Shaping a nanobody against bacterial ribosomal protein uL22

The starting design was a nanobody that sat against both ends of the target chain and a nearby helix and loop. The target was uL22, a protein of the bacterial large ribosomal subunit. Every structure and outcome here was computed by a model, and nothing was measured.

Target sequence: MSSLSAKASIIRLRTSPQKLNLVAAVIRNMKVSEALVQLTFSPKRIAYDVKKCLQSAIANAENNMGLDIDSLIVSSATVGRSIVMKRFRARARGRGAKITKPFSNLYITVSEREER

Starting nanobody: QVQLVESGGGLVQAGGSLRLSCAASGFTGDIKRMAWYRQAPGKEREWVAAIYVGGGEIKYADSVKGRFTISRDNAKNTVYLQMNSLKPEDTAVYYCYVKARGYYWGQGTQVTVSA

Structure prediction before any mutation:
């Protein structure tokens, strides 16, 4: 029987998968309390969205799995490419340019940790 | 070595009651949390109830509130689950869970509620 875990995700974040993964990688395998601190003080705009997703995973762990926050680590923080929104944007001289705007999905799993 | 011994499962008709117990032994550290989980065939494991040692907090899943009662005998490190007003959807293997330094699972006890 594996350790208990809880999950949360946010879809359609307006950021590239590469940018999102830089923030997600920071919190992998951290205690959730430490991860929250790192995200709160991160200068990156997308850290707010990652924090909200982590908070949702923690809430699921507490409310739906009966877990204690002090026992949780971020066991997984993965990023997937969502849809790519293609937009036409007019420029100053009346010519348009096609702009591709990537969207990403974030998937966070928190799990109980063993104490050493 | 750590051991969790579950008992009290069985077959019961809807509306009936069962009392599960789980005796925990062999722990070298303080127990932080004792809980019950269940898993029905083809479904994911589901949390049922938990008791947090120290503060004495007790929490229940919404599906069992008002019907199930978790309790603990501190002297024996035994956790109980009193299940009243049982429904067929309560049919599952019930697992005892203990969190201390590590986490530990019992082998499970079958509870079957017939219509």
């Amino acid at each position: 029987m594996s350790s208990l875990s809880a999950k949360a995700s946010i879809i359609r974040l307006r950021t590239s998968p590469q940018k999102l993964n830089l923030v997600a990688a920071v919190i992998r395998n951290m205690k959730v309390s430490e991860a929250l601190v790192q995200l709160t003080f991160s200068p990156k705009r997308i850290a707010y969205d990652v924090k909200k997703c982590l908070q949702s995973a923690i809430a699921n762990a507490e409310n739906n799995m009966g877990l204690d926050i002090d026992s949780l680590i971020v066991s997984s923080a993965t990023v997937g490419r969502s849809i790519v929104m293609k937009r036409f944007r007019a420029r100053a001289r009346g010519r348009g340019a096609k702009i591709t705007k990537p969207f990403s999905n974030l998937y966070i799993t928190v799990s109980e940790r063993e104490e050493r | 070595q750590v051991q969790l011994v579950e008992s009290g499962g069985g077959l019961v008709q809807a509306g009936g009651s069962l009392r599960l117990s789980c005796a925990a032994s062999g722990f070298t550290g303080d127990i932080k949390r004792m809980a019950w989980y269940r898993q029905a065939p083809g479904k994911e494991r589901e949390w049922v109830a938990a008791i947090y040692v120290g503060g004495g907090e007790i929490k229940y899943a919404d599906s069992v509130k008002g019907r199930f009662t978790i309790s603990r005998d501190n002297a024996k490190n035994t956790v109980y689950l009193q299940m009243n007003s049982l429904k067929p959807e309560d049919t599952a293997v019930y697992y005892c869970y203990v969190k201390a330094r590590g986490y530990y699972w019992g082998q499970g006890t079958q509870v079957t509620v017939s219509a």

Residues are numbered sequentially along each chain, without an antibody numbering scheme. The nanobody's framework residues Y37, R45, W47, Y95 and W105 together covered target M1, L4 and N63 to G66. From CDR1, R33 reached target G66, L67 and E112, while K32 paired with target E115. Y52 in CDR2 met target G66 and D68, and CDR3 ran along the target's tail, E112 to E115. All edits were to the nanobody, each mutant being built on and compared with the best so far, the working design.

The first mutant, R101K in CDR3, was predicted to bind about as tightly as the start. Arginine and lysine made the same backbone-to-backbone hydrogen bond with target E115, a bond that needs no particular side chain. The edit was not kept.

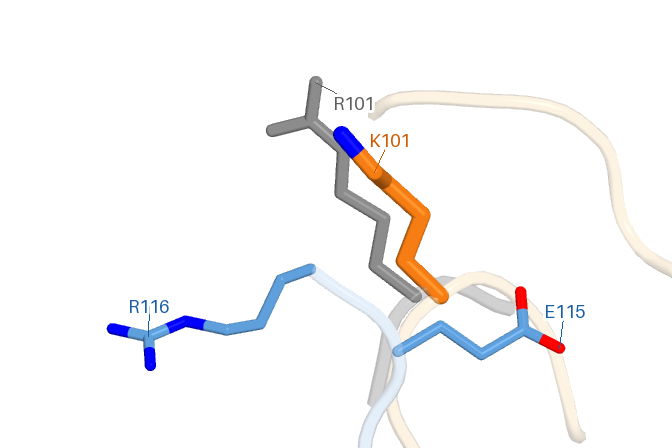
R101K beside target E115 and R116, with the old side chain in gray, the new one in orange and target residues in blue. Here and below, any dashes link polar atoms that lie close in one sampled model; the text goes by what most predictions agree on, which may be fewer bonds.

R33S with Y103A was predicted to impair binding. R33 had hydrogen-bonded to the backbone of target G66, rested against L67 and formed a salt bridge with E112, while Y103 in CDR3 had lain against target S3 and E114. Serine lacks arginine's reach and charge, but the mutant could not be placed reliably, and either edit might have been responsible.

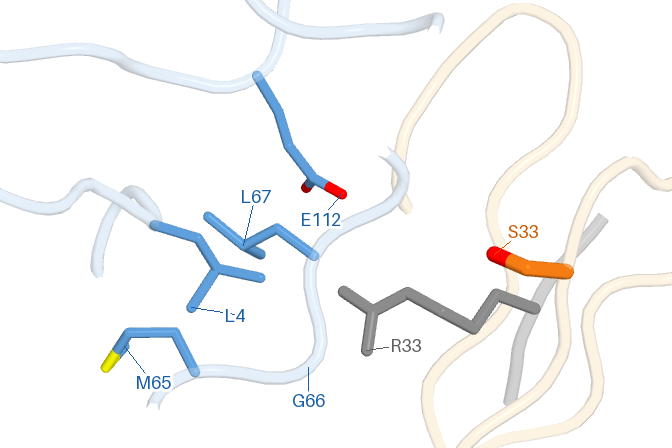
R33S near target G66, L67 and E112.

Y97K and A100K, both in CDR3, were together predicted to weaken binding. Y97 had leaned on target L4 and E112 and hydrogen-bonded to E112, whereas A100 had no lasting contact. The new pose was uncertain, suggesting that positive charge near a glutamate might not substitute for the ring.

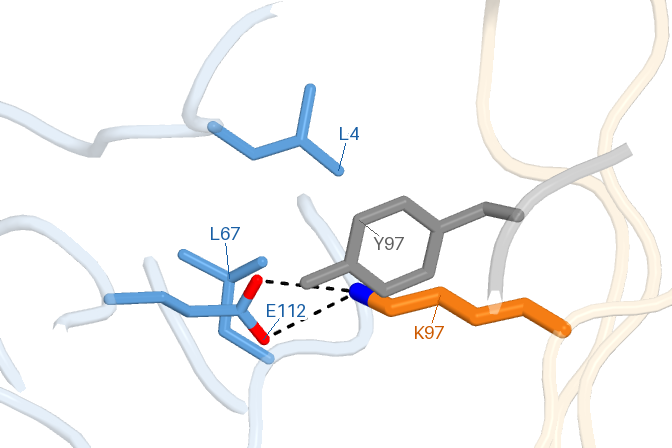
Y97K near target L4, L67 and E112.

For K99H with Y103N, both in CDR3, predicted binding was essentially unchanged. Histidine preserved K99's hydrogen bond to the backbone of target R113 and added packing and a hydrogen bond with E112. Asparagine gave up target S3 but stayed against E114 and hydrogen-bonded to it. Gains and losses may have cancelled, and the starting nanobody remained the working design.

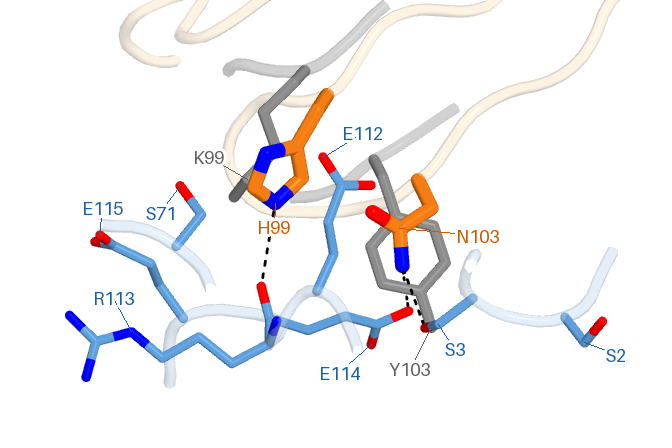
K99H and Y103N near target S3, E112, R113 and E114.

Y97W with Y103L was predicted to destabilize the complex severely. Both tyrosines had bridged the two ends of the target chain, and both replacements lacked a hydroxyl. With no dependable pose, their effects could not be separated.

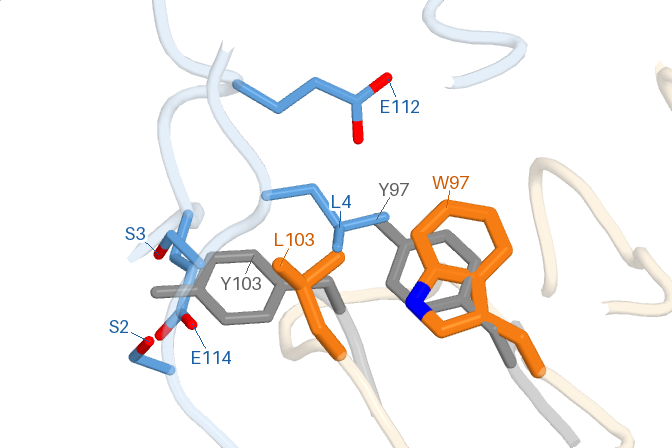
Y97W and Y103L near target S3, L4, E112 and E114.

The mutant combining R33K with G102N in CDR3 was predicted to bind more weakly, and its placement was unclear. Lysine kept the charge but lacked arginine's flat, branched tip, which may be needed to engage target G66 and E112 at once. G102 had only grazed target E114, although replacing a glycine can also strain a loop.

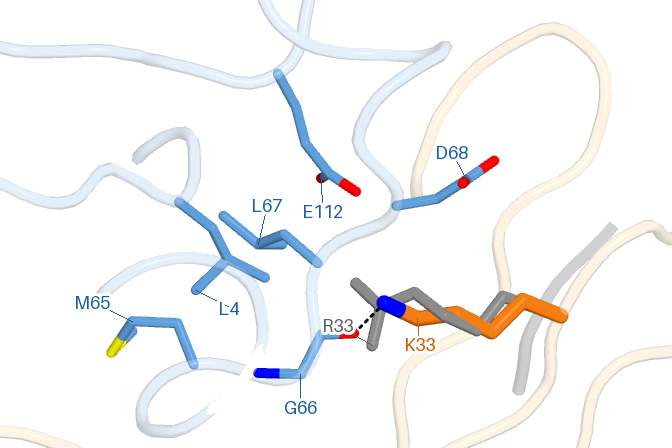
R33K near target G66, L67 and E112.

A large loss of binding was predicted for A50P in CDR2 with Y97D. A50 had just brushed target G66, and proline could have distorted the nanobody's backbone there. Aspartate removed the ring from target L4 and would have brought a negative charge toward E112. Both explanations were inferences, since no trustworthy pose emerged.

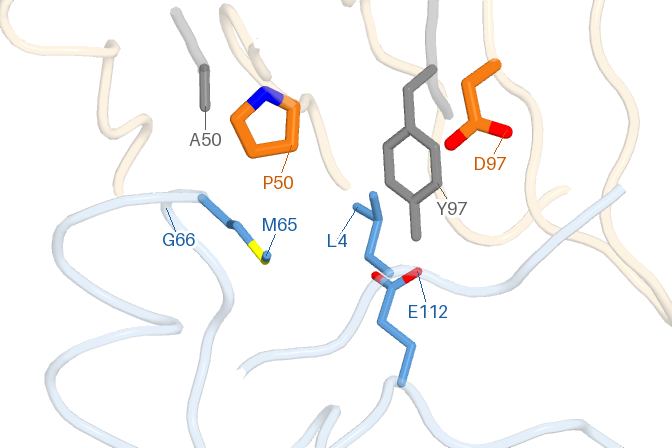
A50P and Y97D near target L4, G66 and E112.

R33G with Y52A was predicted to bind far more weakly. Both original side chains had hydrogen-bonded to the backbone of target G66, and Y52 had also rested on D68. Removing them probably loosened the hold on this loop, and the model could not settle on an arrangement.

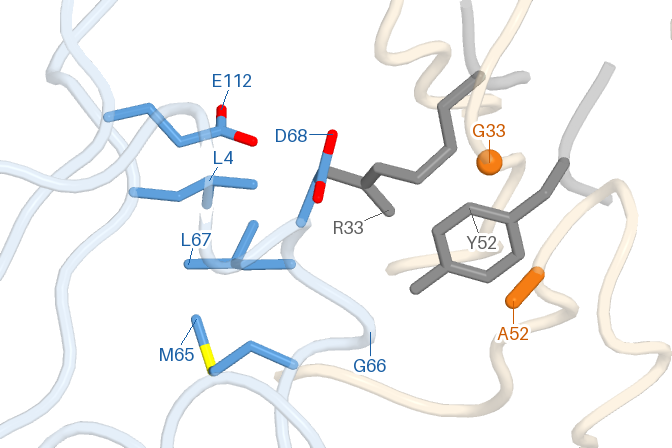
R33G and Y52A near target G66, L67, D68 and E112.

Pairing R33A with G102A was predicted to impair binding greatly, again leaving the pose in doubt. Alanine could not supply R33's hydrogen bond or salt bridge, though even a small side chain in place of G102 might have disturbed CDR3.

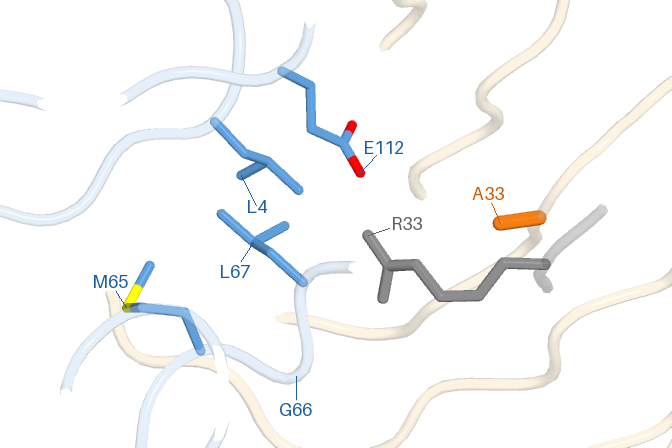
R33A near target G66, L67 and E112.

Y97W with Y103N was predicted to make the complex much less stable, and gave no reliable placement. Y103N had been tolerated alongside K99H, so suspicion fell on losing Y97's fit against target L4 and E112.

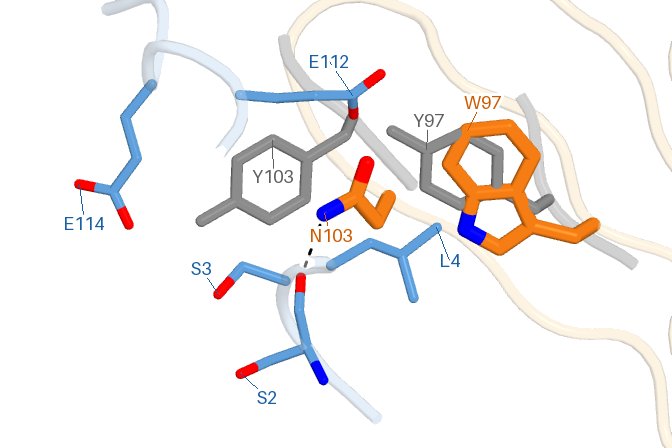
Y97W and Y103N near target S3, L4, E112 and E114.

With Y97N and R101N, predicted binding fell sharply and the pose was unresolved. Asparagine could in principle preserve R101's backbone bond to target E115, but was probably too short to span target L4 and E112 as Y97 had.

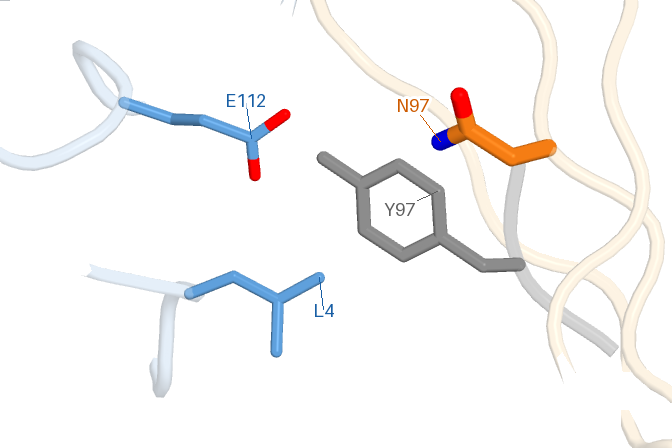
Y97N near target L4 and E112.

Y97W alone was predicted to bind far more weakly, so this edit sufficed to cause a large loss. No convincing pose showed why, but an aromatic ring was evidently not enough. The site beside target L4 and E112 seemed to need tyrosine's particular size and hydroxyl. The working design was still the start.

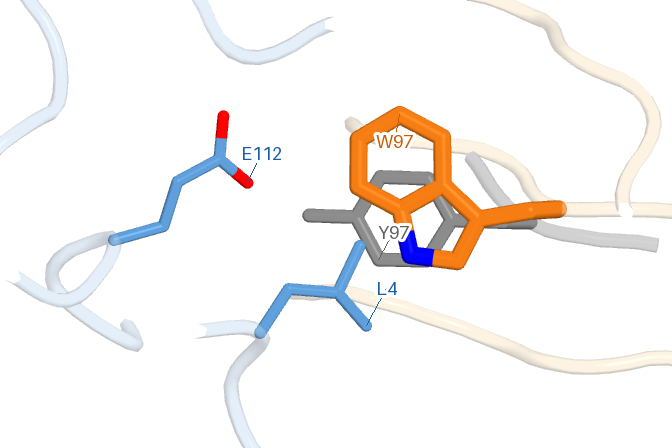
Y97W near target L4 and E112.

K99Y was predicted to improve binding. Tyrosine retained the hydrogen bond to the backbone of target R113 and added packing against S71, E112 and R113, while the nanobody's Y103 gained a hydrogen bond to the backbone of target S3. The broad ring probably filled this spot better than lysine or the smaller histidine. This mutant became the working design.

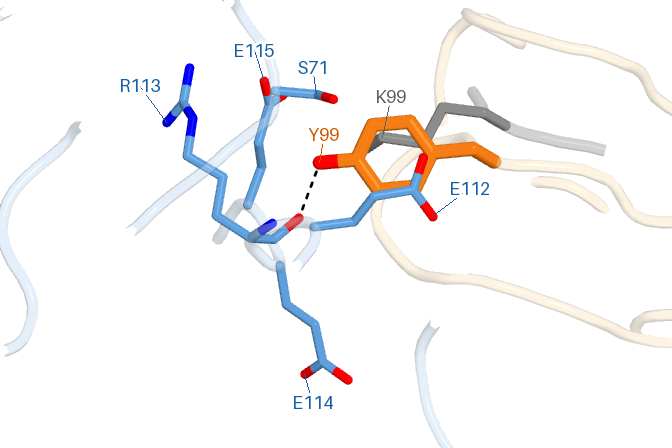
K99Y near target S71, E112 and R113.

Adding G29Y in CDR1 and G55K in CDR2 was predicted to stabilize the complex further. Neither glycine had held a steady contact, nor did Y29, but K55 formed salt bridges with target D68 and D70. Matching that acidic patch was the likely benefit, although the edits were not tested apart. Both were carried forward.

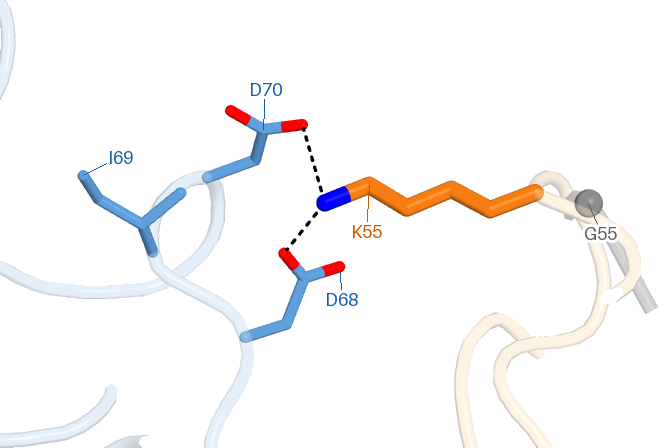
G55K near target D68 and D70.

The mutant with D30P in CDR1 and Y103A was predicted to bind more tightly than that working design. Position 30 made no persistent contact before or after. Y103 had by then touched target S2, S3 and E114, with hydrogen bonds to S3 and E114, whereas alanine only skimmed E114 and R116. The contacts did not explain the gain, though proline may have stiffened CDR1. Both edits joined the working design.

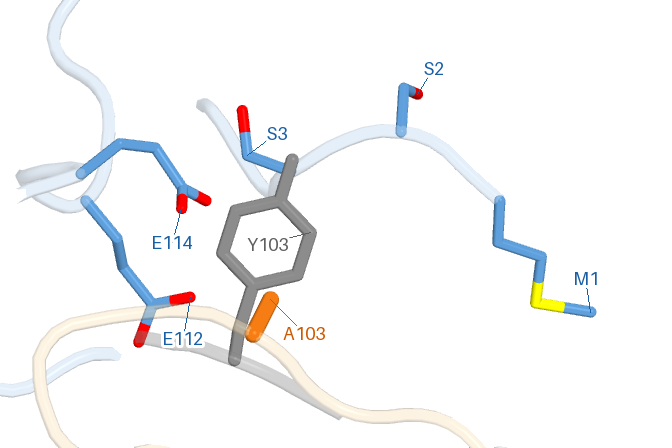
Y103A near target S2, S3 and E114.

R33Q with Y99F was predicted to destabilize the complex greatly, and was dropped. Glutamine could not keep R33's salt bridge with target E112. Phenylalanine lacked the hydroxyl of Y99, which had sat against target S71 and E112 and bonded to R113's backbone. The pose was too uncertain to apportion the loss.

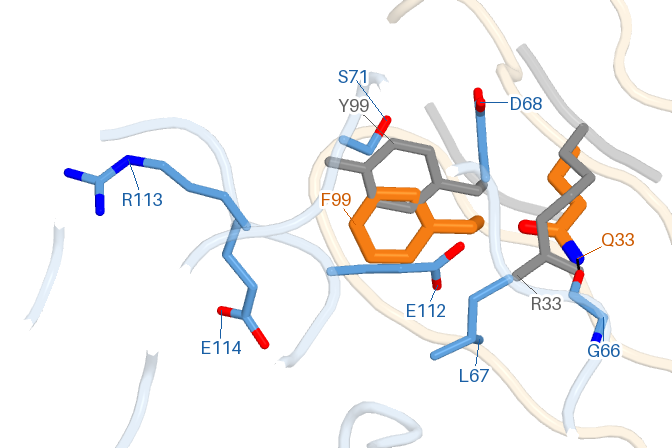
R33Q and Y99F near target G66, S71, E112 and R113.

The best design carried G29Y, D30P, G55K, K99Y and Y103A, and was predicted to bind far more tightly than the start.

Final nanobody: QVQLVESGGGLVQAGGSLRLSCAASGFTYPIKRMAWYRQAPGKEREWVAAIYVGKGEIKYADSVKGRFTISRDNAKNTVYLQMNSLKPEDTAVYYCYVYARGAYWGQGTQVTVSA

In its confidently modelled interface, the nanobody's Y104 rested against target R116 and hydrogen-bonded to it. K32 had lost its salt bridge with target E115 and lay near the like charge of R113.

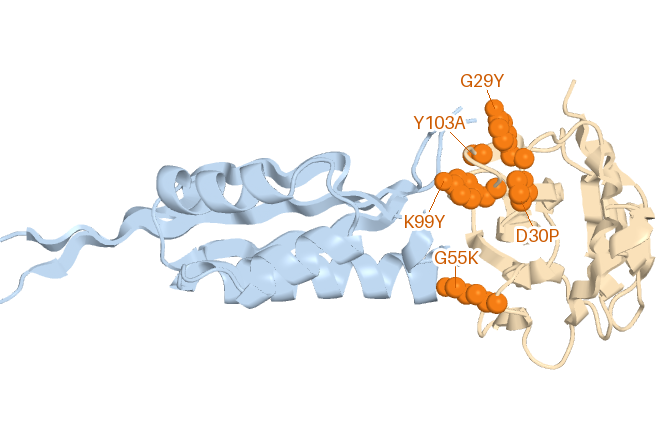
The final complex, with the target in pale blue, the nanobody in pale orange and side chains that differ from the start as orange spheres.

Against this target, the predictions favored a nanobody that surrounded target E112 with tyrosine at 97, tyrosine at 99 and arginine at 33, and offered lysine at 55 to target D68 and D70. Nanobody Y37, W47, Y52 and W105 covered the target's N-terminus and the stretch around G66 in both the starting and final designs. Position 101 accepted lysine, and 103 needed no large side chain. The predictions argued against replacing Y97, even with tryptophan. They also disfavored every replacement of R33, including lysine, although each of those came with a second edit.